Target sequence, a DUF2283 domain-containing protein from Actinomycetota (possibly a single domain of it): MSLRAGPYTFNHVTYDGPSDVLYAAIASPGAAAERRPTPEAHVLRFDSRGRFAGIILVSPREQLEREGGVFISLPDGSRARVQGFDRLLGDTNEY

Starting antibody Fv: VH: QVQLQQSGAELVRPGTSVKISCKASGYTFTDYGFGWVKQRPGHGLEWIGDILALIGYANYNEKFKGKATLTADTSSSTAYMQLSSLTSEDSAVYFCATWYEGNLYWGQGTTLTVSS VL: DIQMTQSSSSFSVSLGDRTTITCKASEDIDDDVAWFQQKPGNAPRLLISGADELATGVPSRFSGSGSGKDYTLSITSLQTEDVATYYCQQSFSDTYTFGGGTKLEIK

The two are predicted to dock like this:
């Protein structure tokens, strides 16, 4: 399962439904030395070499229901829609 | 210049709570996260957790869940750590730290003594 | 949690010598290792990030290496100001952990 936002593809995705928190990493899970907030109240994760490594989406289901999409400001400051979260919810709900 | 100023030493009794502060200056407090580290005399370093002041998001070492509560006050540029149900095992020096522009800045440390 | 083990708690080295400090992770941590120096009464100081990237202002006699589970900090041409305790730290998982520390002393 993967998510996309702007030029980034997150190949390692974990969603905690009860808490409504999603963890997504570009290359490997947990590669994060630093966390920074976004205006959407999400989290950017950077690895020990300072490279962008992943995101934490805080309450993405709540945002999707409220705003019609999940959005995050990327490291370059651009705002992106997160793609693939709807499909992830559909897969988990079907089972 | 970036500075982190921690609150002074504390001497407290077991079973009580304490709140340690870390006041930031010289940069935009809300752009960066704050970490907390415990060091017991003669022991190593333990990461307690960190907080993103802008959004109130805290991440904890599982060992410290229920012991430590991290908060921040953006209006005063101050991060806080509350330690509850104190025991002698909580006696330590506690440091706050923040990343800023590729470097790590530390507070001076706060010594907590829990005396039975 | 990922355990970080520094097998030596202390050792003595002569001035000018080369020394290495080792750190072993309980699982592969993909080079997400930092090394810190701490002198008595002071906060820790970042030396190395990403297993081998020297932090700004750190002398070039310090270097880091390793991969997988096994990492080292090397100090060449040991100087008196290098007397300190050294810690490794992993940031591969969301629960960061430190090694137990290695105290470096002058013979």
């Amino acid at each position: 399962m993967s998510l996309r936002a702007g030029p980034y593809t997150f190949n390692h995705v974990t969603y905690d439904g009860p808490s409504d928190v999603l963890y997504a990493a570009i290359a490997s899970p947990g590669a994060a030395a630093e966390r920074r907030p976004t205006p959407e109240a999400h989290v950017l994760r950077f690895d020990s070499r300072g490279r962008f490594a992943g995101i934490i989406l805080v309450s993405p289901r709540e945002q999707l229901e409220r705003e019609g999409g999940v959005f995050i400001s990327l490291p370059d400051g651009s705002r992106a829609r997160v793609q693939g979260f709807d499909r992830l919810l559909g897969d988990t709900n079907e089972y | 210049q970036v500075q982190l100023q921690q609150s002074g030493a504390e001497l407290v009794r077991p079973g009580t709570s304490v709140k340690i502060s870390c006041k930031a200056s010289g940069y935009t407090f809300t752009d960066y996260g704050f970490g907390w580290v415990k060091q017991r005399p003669g022991h190593g370093l333990e990461w307690i957790g960190d907080i993103l002041a802008l959004i109130g998001y805290a991440n904890y070492n599982e060992k410290f869940k229920g012991k430590a509560t991290l908060t921040a006050d953006t209006s005063s540029s101050t991060a806080y750590m509350q330690l509850s149900s104190l025991t002698s095992e909580d006696s330590a020096v506690y440091f706050c730290a923040t990343w800023y522009e590729g470097n790590l800045y530390w507070g001076q440390g706060t010594t907590l003594t829990v005396s039975s | 949690d990922i355990q970080m083990t520094q097998s030596s708690s202390s050792f003595s080295v002569s001035l000018g010598d080369r020394t290495t400090i080792t750190c072993k992770a309980s699982e592969d941590i993909d080079d997400d290792v930092a090394w810190f120096q701490q002198k008595p009464g002071n906060a820790p100081r970042l030396l190395i990030s990403g297993a081998d990237e020297l932090a700004t202002g750190v002398p070039s006699r310090f270097s880091g290496s390793g991969s997988g589970k096994d990492y080292t900090l090397s100090i060449t041409s040991l100087q008196t100001e290098d007397v300190a305790t050294y810690y490794c730290q992993q940031s591969f998982s969301d629960t960061y952990t430190f090694g137990g520390g290695t105290k470096l002393e002058i013979k």

Binder residues carry H: (heavy) or L: (light) and are numbered sequentially along each chain; target residues have no prefix. All structures and effects came from computational prediction, not measurement, and real binding may differ.

The site ran from a loop at Gly30–Ala32 into a strand at Ala33–Pro37, and included a second loop bearing Ser48 and Arg49. The light chain held the loops, while CDR-H2 covered Pro37, Ala41, Val43, Ile56 and Val58. H:Asp50 and L:Asp94 both formed salt bridges with Arg35.

## Variant 1: L:Ser91Leu, L:Tyr96Gln

In CDR-L3, L:Ser91 touched Ala33 and made a backbone hydrogen bond with Ala32. L:Tyr96 lay against both alanines and hydrogen-bonded to Arg35 and the Ala32 backbone. The pair of mutations was predicted to boost binding, and this became the parent sequence.

L:Leu91 kept the serine's contacts, while L:Gln96 retained only packing with Ala32. H:Tyr32 now reached Glu34 and H:Trp99 reached Ala33, although CDR-H2 lost some contact with Pro37 and Val43. The Fv may have settled more favorably, but neither mutation could be credited alone.

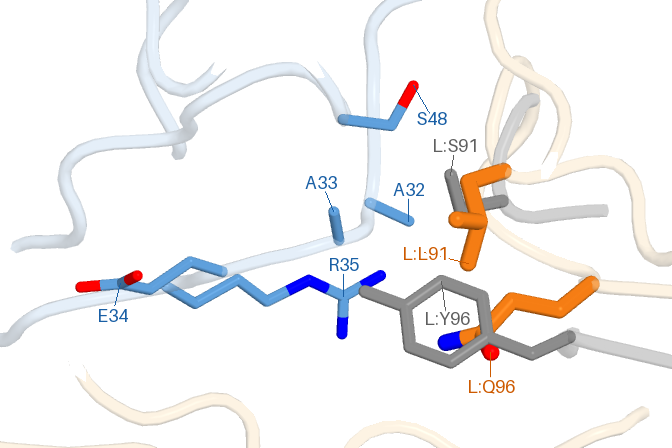
L:Ser91Leu and L:Tyr96Gln near Ala32, Ala33 and Arg35, with old side chains gray, new ones orange and target residues blue. The close-ups each come from a single predicted structure, whose polar contacts are dashed; some don't hold up in repeat predictions, and the text doesn't count them.

## Variant 2: H:Leu52Val

H:Leu52, in CDR-H2, rested against Arg35, Arg36 and Val43. Predicted affinity increased with valine, which was carried forward.

H:Val52 left the arginines and met Pro37 and Val43. The shorter side chain probably fitted this nonpolar patch better.

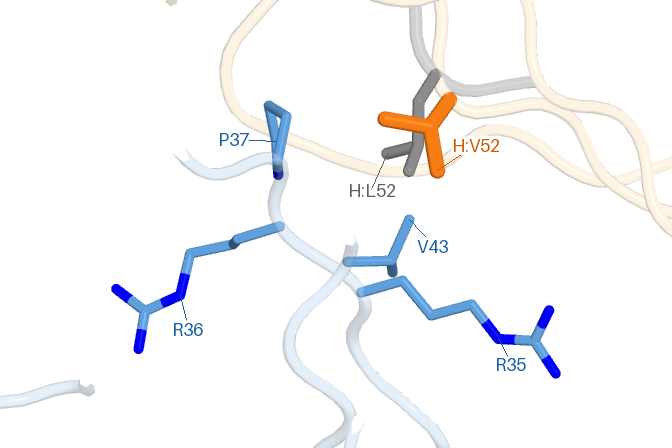
H:Leu52Val beside Arg35, Arg36, Pro37 and Val43.

## Variant 3: H:Trp99Lys, H:Glu101His, L:Ala51Gly

In CDR-H3, H:Trp99 covered Ala33 and Glu34, and the H:Glu101 backbone hydrogen-bonded to Glu34. L:Ala51, in CDR-L2, only brushed Arg49. This variant was predicted to weaken binding greatly and was discarded.

H:Lys99 merely grazed Glu34 and Ser48, and the other new residues made no consistent contact. H:Tyr32, H:Gly33 and H:Gly102 also lost their hold on the strand. Removing the broad tryptophan ring was a plausible cause, though it was not tested alone.

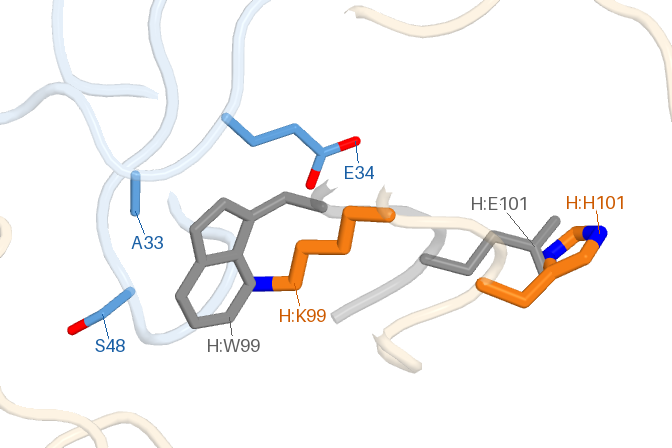
H:Trp99Lys and H:Glu101His near Ala33, Glu34 and Ser48.

## Variant 4: H:Gly33Thr, L:Val33Pro

H:Gly33, in CDR-H1, shared a backbone hydrogen bond with Arg35, while L:Val33, in CDR-L1, lightly touched Ser48. Predicted affinity decreased sharply, so the parent sequence stayed.

H:Thr33 leaned on Arg35 without that bond. L:Pro33 sat clear of the target, and neighboring L:Asp32 lost its bond to the Ser48 backbone. Either replacement could have disturbed the local main-chain geometry.

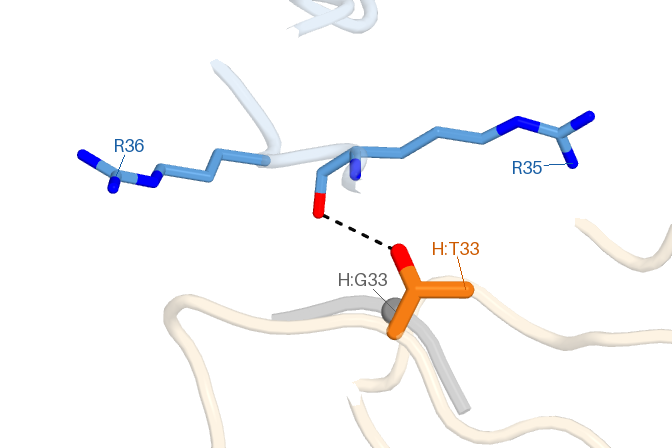
H:Gly33Thr beside Arg35 and Arg36.

## Variant 5: H:Tyr32Val, H:Gly102Asp, L:Glu53Gly

H:Tyr32 of CDR-H1 spanned Glu34 and Arg36, and the H:Gly102 backbone in CDR-H3 bonded to Glu34. L:Glu53 of CDR-L2 lay along Arg49 in a salt bridge. The combination was predicted to be highly damaging and was dropped.

H:Val32 reached only Glu34, H:Asp102 put a negative charge beside that same glutamate, and L:Gly53 lost Arg49. Both repulsion and lost packing may have contributed.

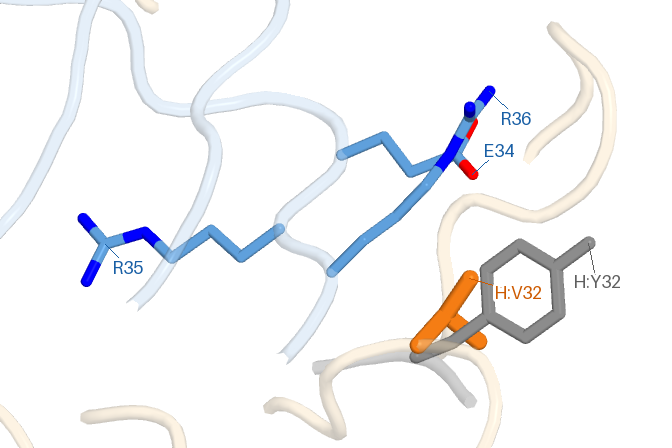
H:Tyr32Val near Glu34, Arg35 and Arg36.

## Variant 6: H:Ile55Tyr

H:Ile55, in CDR-H2, sat against Ala41. Tyrosine here was predicted to diminish binding severely, and isoleucine was retained.

H:Tyr55 touched Pro37, Ala41 and Val43 and hydrogen-bonded to the His42 backbone, while H:Tyr57 gained packing with Tyr23. These added contacts did not explain the result; the larger ring may have strained the fit.

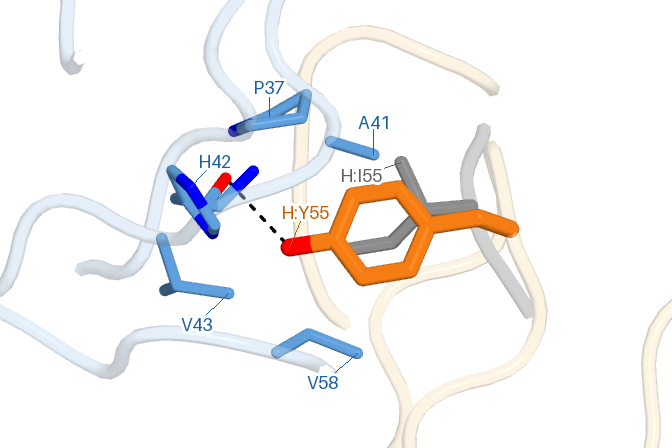
H:Ile55Tyr among Pro37, Ala41, His42 and Val43.

## Variant 7: H:Tyr32Lys

This mutation replaced the ring lying across Glu34 and Arg36. It was predicted to weaken binding and was not kept.

H:Lys32 formed a salt bridge with Glu34 but also approached the positive Arg36, and the backbone bonds from H:Glu101 and H:Gly102 to Glu34 disappeared. A neutral ring long enough to span both residues probably suited these mixed charges better.

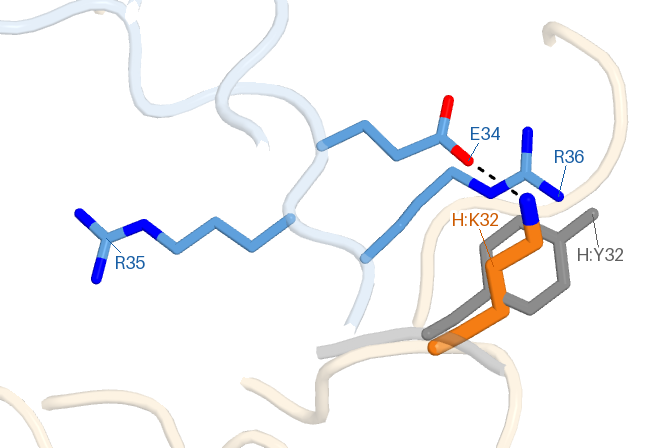
H:Tyr32Lys beside Glu34 and Arg36.

## Variant 8: H:Asp31Glu, H:Tyr57Phe, L:Glu53Ile

H:Asp31, in CDR-H1, only skimmed Arg35, Arg36 and Pro37. H:Tyr57, in CDR-H2, lay on Val21, Ile56 and Val58 and hydrogen-bonded to Tyr23, while L:Glu53 paired with Arg49. Together the mutations were predicted to be advantageous, giving a new parent sequence.

The longer H:Glu31 reached Arg36 in a salt bridge, and H:Phe57 kept the hydrophobic contacts without the hydroxyl. L:Ile53 still lay along Arg49, although its salt bridge and that of L:Asp31 were gone. The new charge pair and preserved packing may have outweighed these losses, but the individual contributions were unresolved.

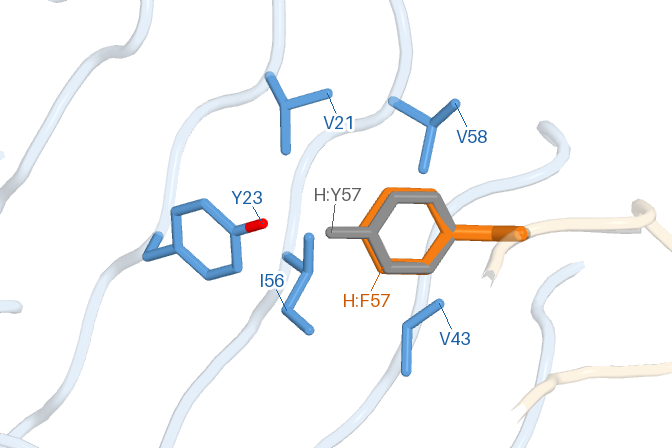
H:Tyr57Phe near Val21, Tyr23, Ile56 and Val58.

## Variant 9: H:Tyr100Gln

H:Tyr100, in CDR-H3, had only marginal contact with Glu34. Glutamine was predicted to be tolerated, with essentially no change, and the parent sequence stood.

H:Gln100 was equally peripheral, which probably explained the indifference. H:Asp50 gained packing with Arg35, while the H:Glu31 salt bridge and the H:Gly102 backbone bond were lost.

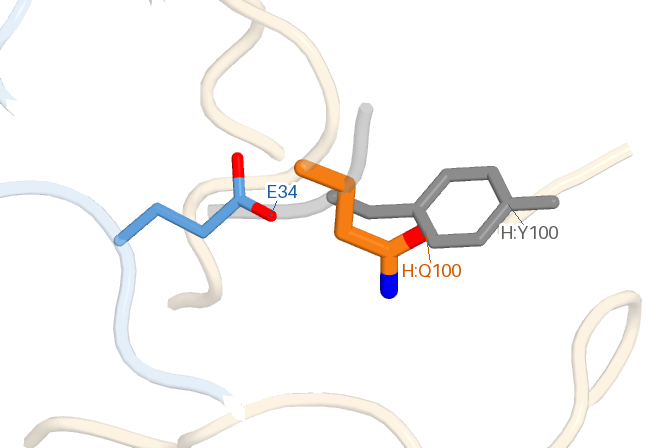
H:Tyr100Gln near Glu34.

## Variant 10: L:Gly50Leu

The backbone of L:Gly50, in CDR-L2, hydrogen-bonded to Ser48 and Arg49. Predicted affinity decreased steeply with leucine, which was rejected.

L:Leu50 only grazed Asp47, Ser48 and Arg49, and L:Asp32 and framework residue L:Ser49 also lost their bonds to Ser48. Glycine probably allowed a close approach to this loop that a bulky side chain disrupted.

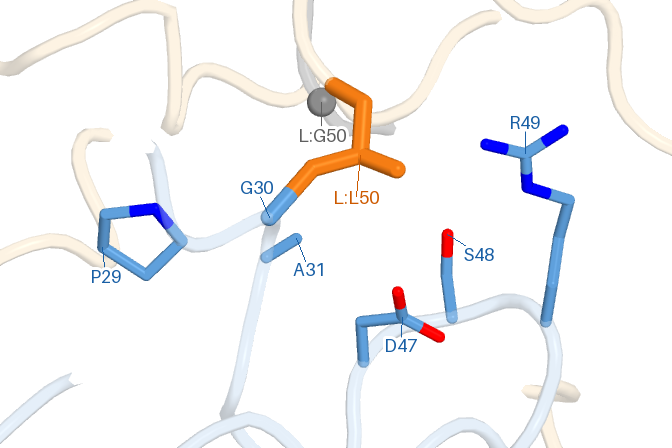
L:Gly50Leu near Asp47, Ser48 and Arg49, with the old binder laid onto the new pose.

## Variant 11: H:Thr30Ala, L:Asp31Tyr, L:Gly50Leu

H:Thr30 brushed Pro37 and L:Asp31 brushed Ser48, whereas L:Gly50 bonded directly to Ser48 and Arg49. The variant was predicted to diminish binding greatly and was set aside.

H:Ala30 remained marginal and L:Tyr31 found no lasting contact. L:Leu50 rested on Arg49, but the Ser48 hydrogen bonds again broke. Given variant 10, the leucine was probably sufficient to cause the decline.

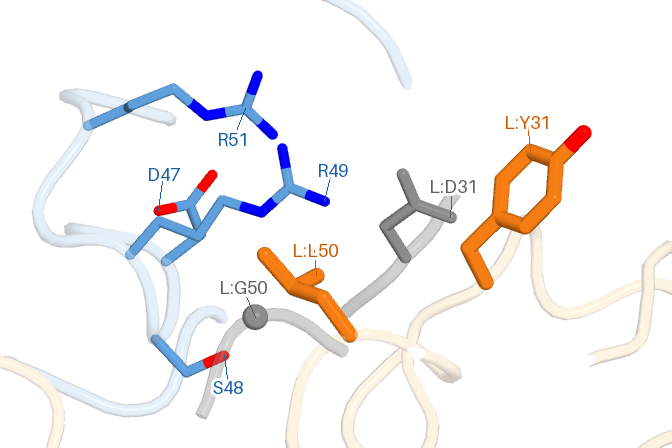
L:Gly50Leu and L:Asp31Tyr near Asp47, Ser48 and Arg49.

## Variant 12: H:Gly102Tyr, L:Asp94Val

H:Gly102 bonded to Glu34 through its backbone, and L:Asp94, in CDR-L3, formed salt bridges with Arg35 and Arg45. These mutations were predicted to be damaging and were not adopted.

H:Tyr102 kept the backbone bond and added packing with the target's Glu34 and Gly50. L:Val94 only skimmed Pro29 and Gly30, and H:Glu31 lost Arg36. Removing an acid from between the arginines seemed the likelier cost, though it was not isolated.

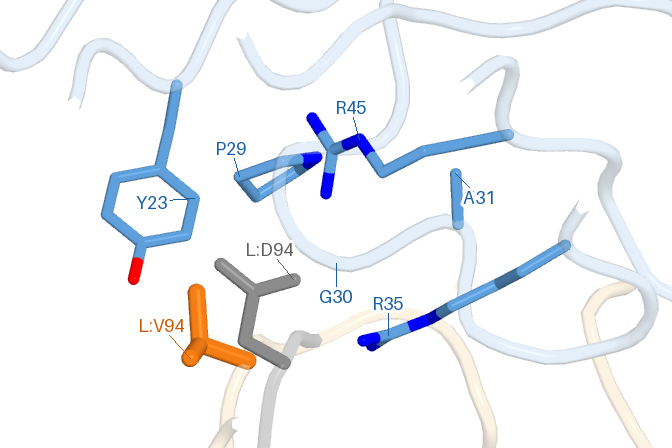
L:Asp94Val near Pro29, Gly30, Arg35 and Arg45.

## Variant 13: H:Gly33Trp, L:Val33His, L:Gly50Thr

All three original residues made backbone hydrogen bonds: H:Gly33 to Arg35, L:Val33 to Ser48, and L:Gly50 to Ser48 and Arg49. Replacing them was predicted to weaken binding markedly, leaving the parent sequence in place.

H:Trp33 spread over Ala33, Glu34 and Arg35 and bonded to the Ala33 backbone, but H:Glu31 and H:Tyr32 lost their contacts. L:His33 was disengaged, while L:Thr50 touched Arg49 and still bonded to Ser48. The added bulk may have displaced more useful interactions than it created.

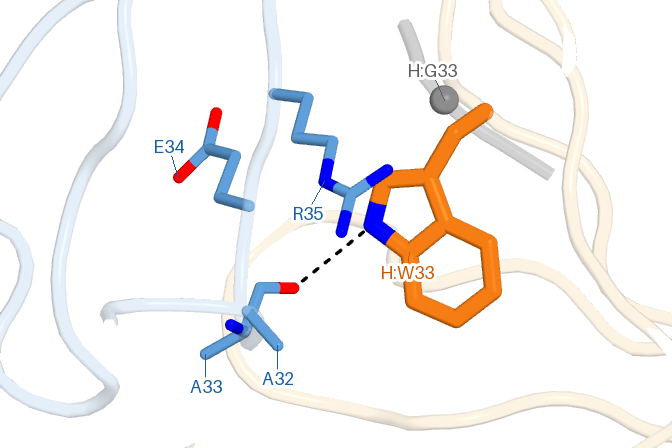
H:Gly33Trp beside Ala33, Glu34 and Arg35.

## Variant 14: H:Gly33Ala, L:Asp32Tyr, L:Asp94Leu

H:Gly33 bonded to the Arg35 backbone, L:Asp32 of CDR-L1 hydrogen-bonded to Ser48, and L:Asp94 paired with Arg35 and Arg45. A large decrease in affinity was predicted, and the variant was dropped.

H:Ala33 preserved its backbone bond. L:Tyr32 turned to Ser28 and Ala31, L:Leu94 met Tyr23, and L:Ser49 and L:Gly50 lost bonds to Ser48. The new packing apparently could not replace the polar interactions of the aspartates.

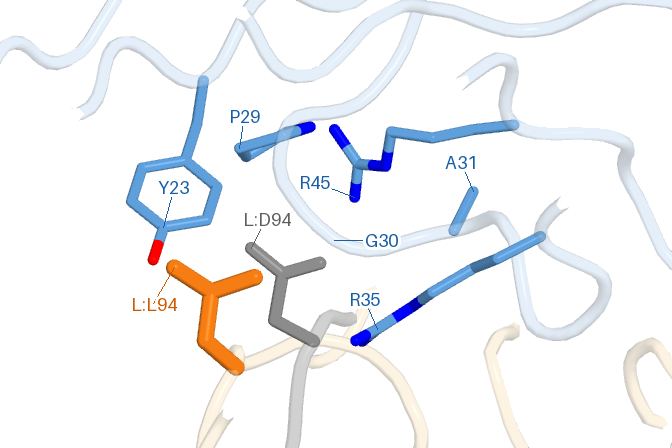
L:Asp94Leu near Tyr23, Arg35 and Arg45.

## Variant 15: H:Tyr100Leu

Leucine replaced the tyrosine at the fringe of Glu34. Predicted affinity was about unchanged, and the parent sequence was kept.

H:Leu100 also made little contact, and the H:Gly102 backbone bond was lost without evident cost. As with glutamine, this side chain seemed to contribute little.

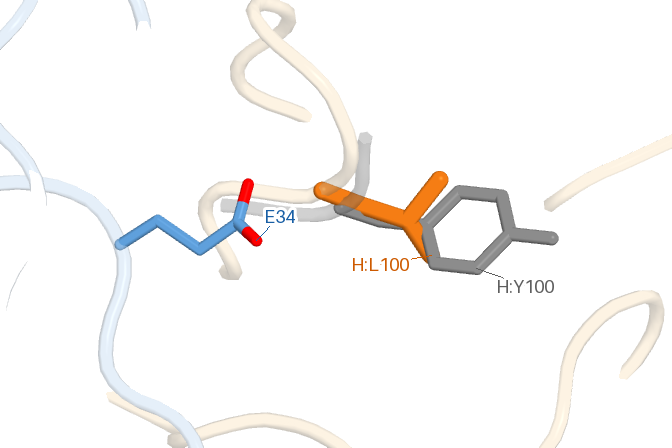
H:Tyr100Leu near Glu34.

## Final design and target preferences

Variant 8 was the best overall, carrying H:Asp31Glu, H:Leu52Val, H:Tyr57Phe, L:Glu53Ile, L:Ser91Leu and L:Tyr96Gln. It was predicted to bind far more strongly than the starting design, with a confidently modelled interface.

Final sequence: VH: QVQLQQSGAELVRPGTSVKISCKASGYTFTEYGFGWVKQRPGHGLEWIGDIVALIGFANYNEKFKGKATLTADTSSSTAYMQLSSLTSEDSAVYFCATWYEGNLYWGQGTTLTVSS VL: DIQMTQSSSSFSVSLGDRTTITCKASEDIDDDVAWFQQKPGNAPRLLISGADILATGVPSRFSGSGSGKDYTLSITSLQTEDVATYYCQQLFSDTQTFGGGTKLEIK

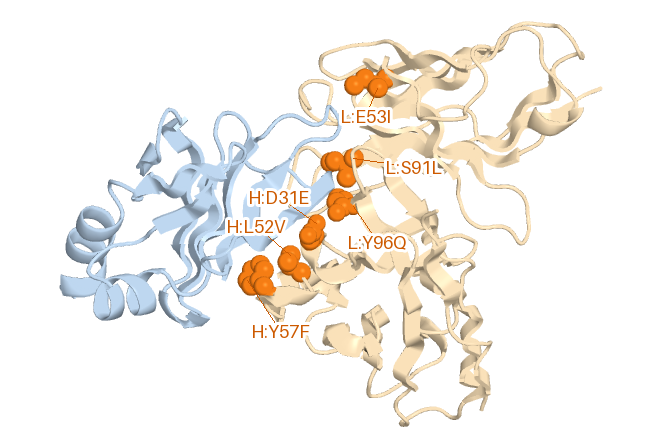
The whole final complex, with the target pale blue, the binder pale orange and side chains that differ from the start as orange spheres.

The predictions favored acids facing the target's arginines: H:Asp50 and L:Asp94 at Arg35, L:Asp94 also at Arg45, H:Glu31 at Arg36, and L:Asp52 at Arg49. They favored the rings of H:Tyr32 and H:Trp99 over the Ala33–Arg36 strand, with L:Leu91 and L:Gln96 holding Ala32. The nonpolar face suited compact H:Val52 and H:Ile55, with H:Phe57 over Val21, Ile56 and Val58. The Ser48 loop called for glycine at L:50 and hydrogen bonds from L:Asp32 and L:Ser49, while H:100 accepted polar or nonpolar replacements.

The clearest changes to avoid, each predicted to be damaging alone, were leucine at L:50, tyrosine at H:55 and lysine at H:32. Variants that enlarged H:Gly33, removed H:Trp99 or the L:Asp94 charge, or placed an acid beside Glu34 were also disfavored, though always in combination with other mutations.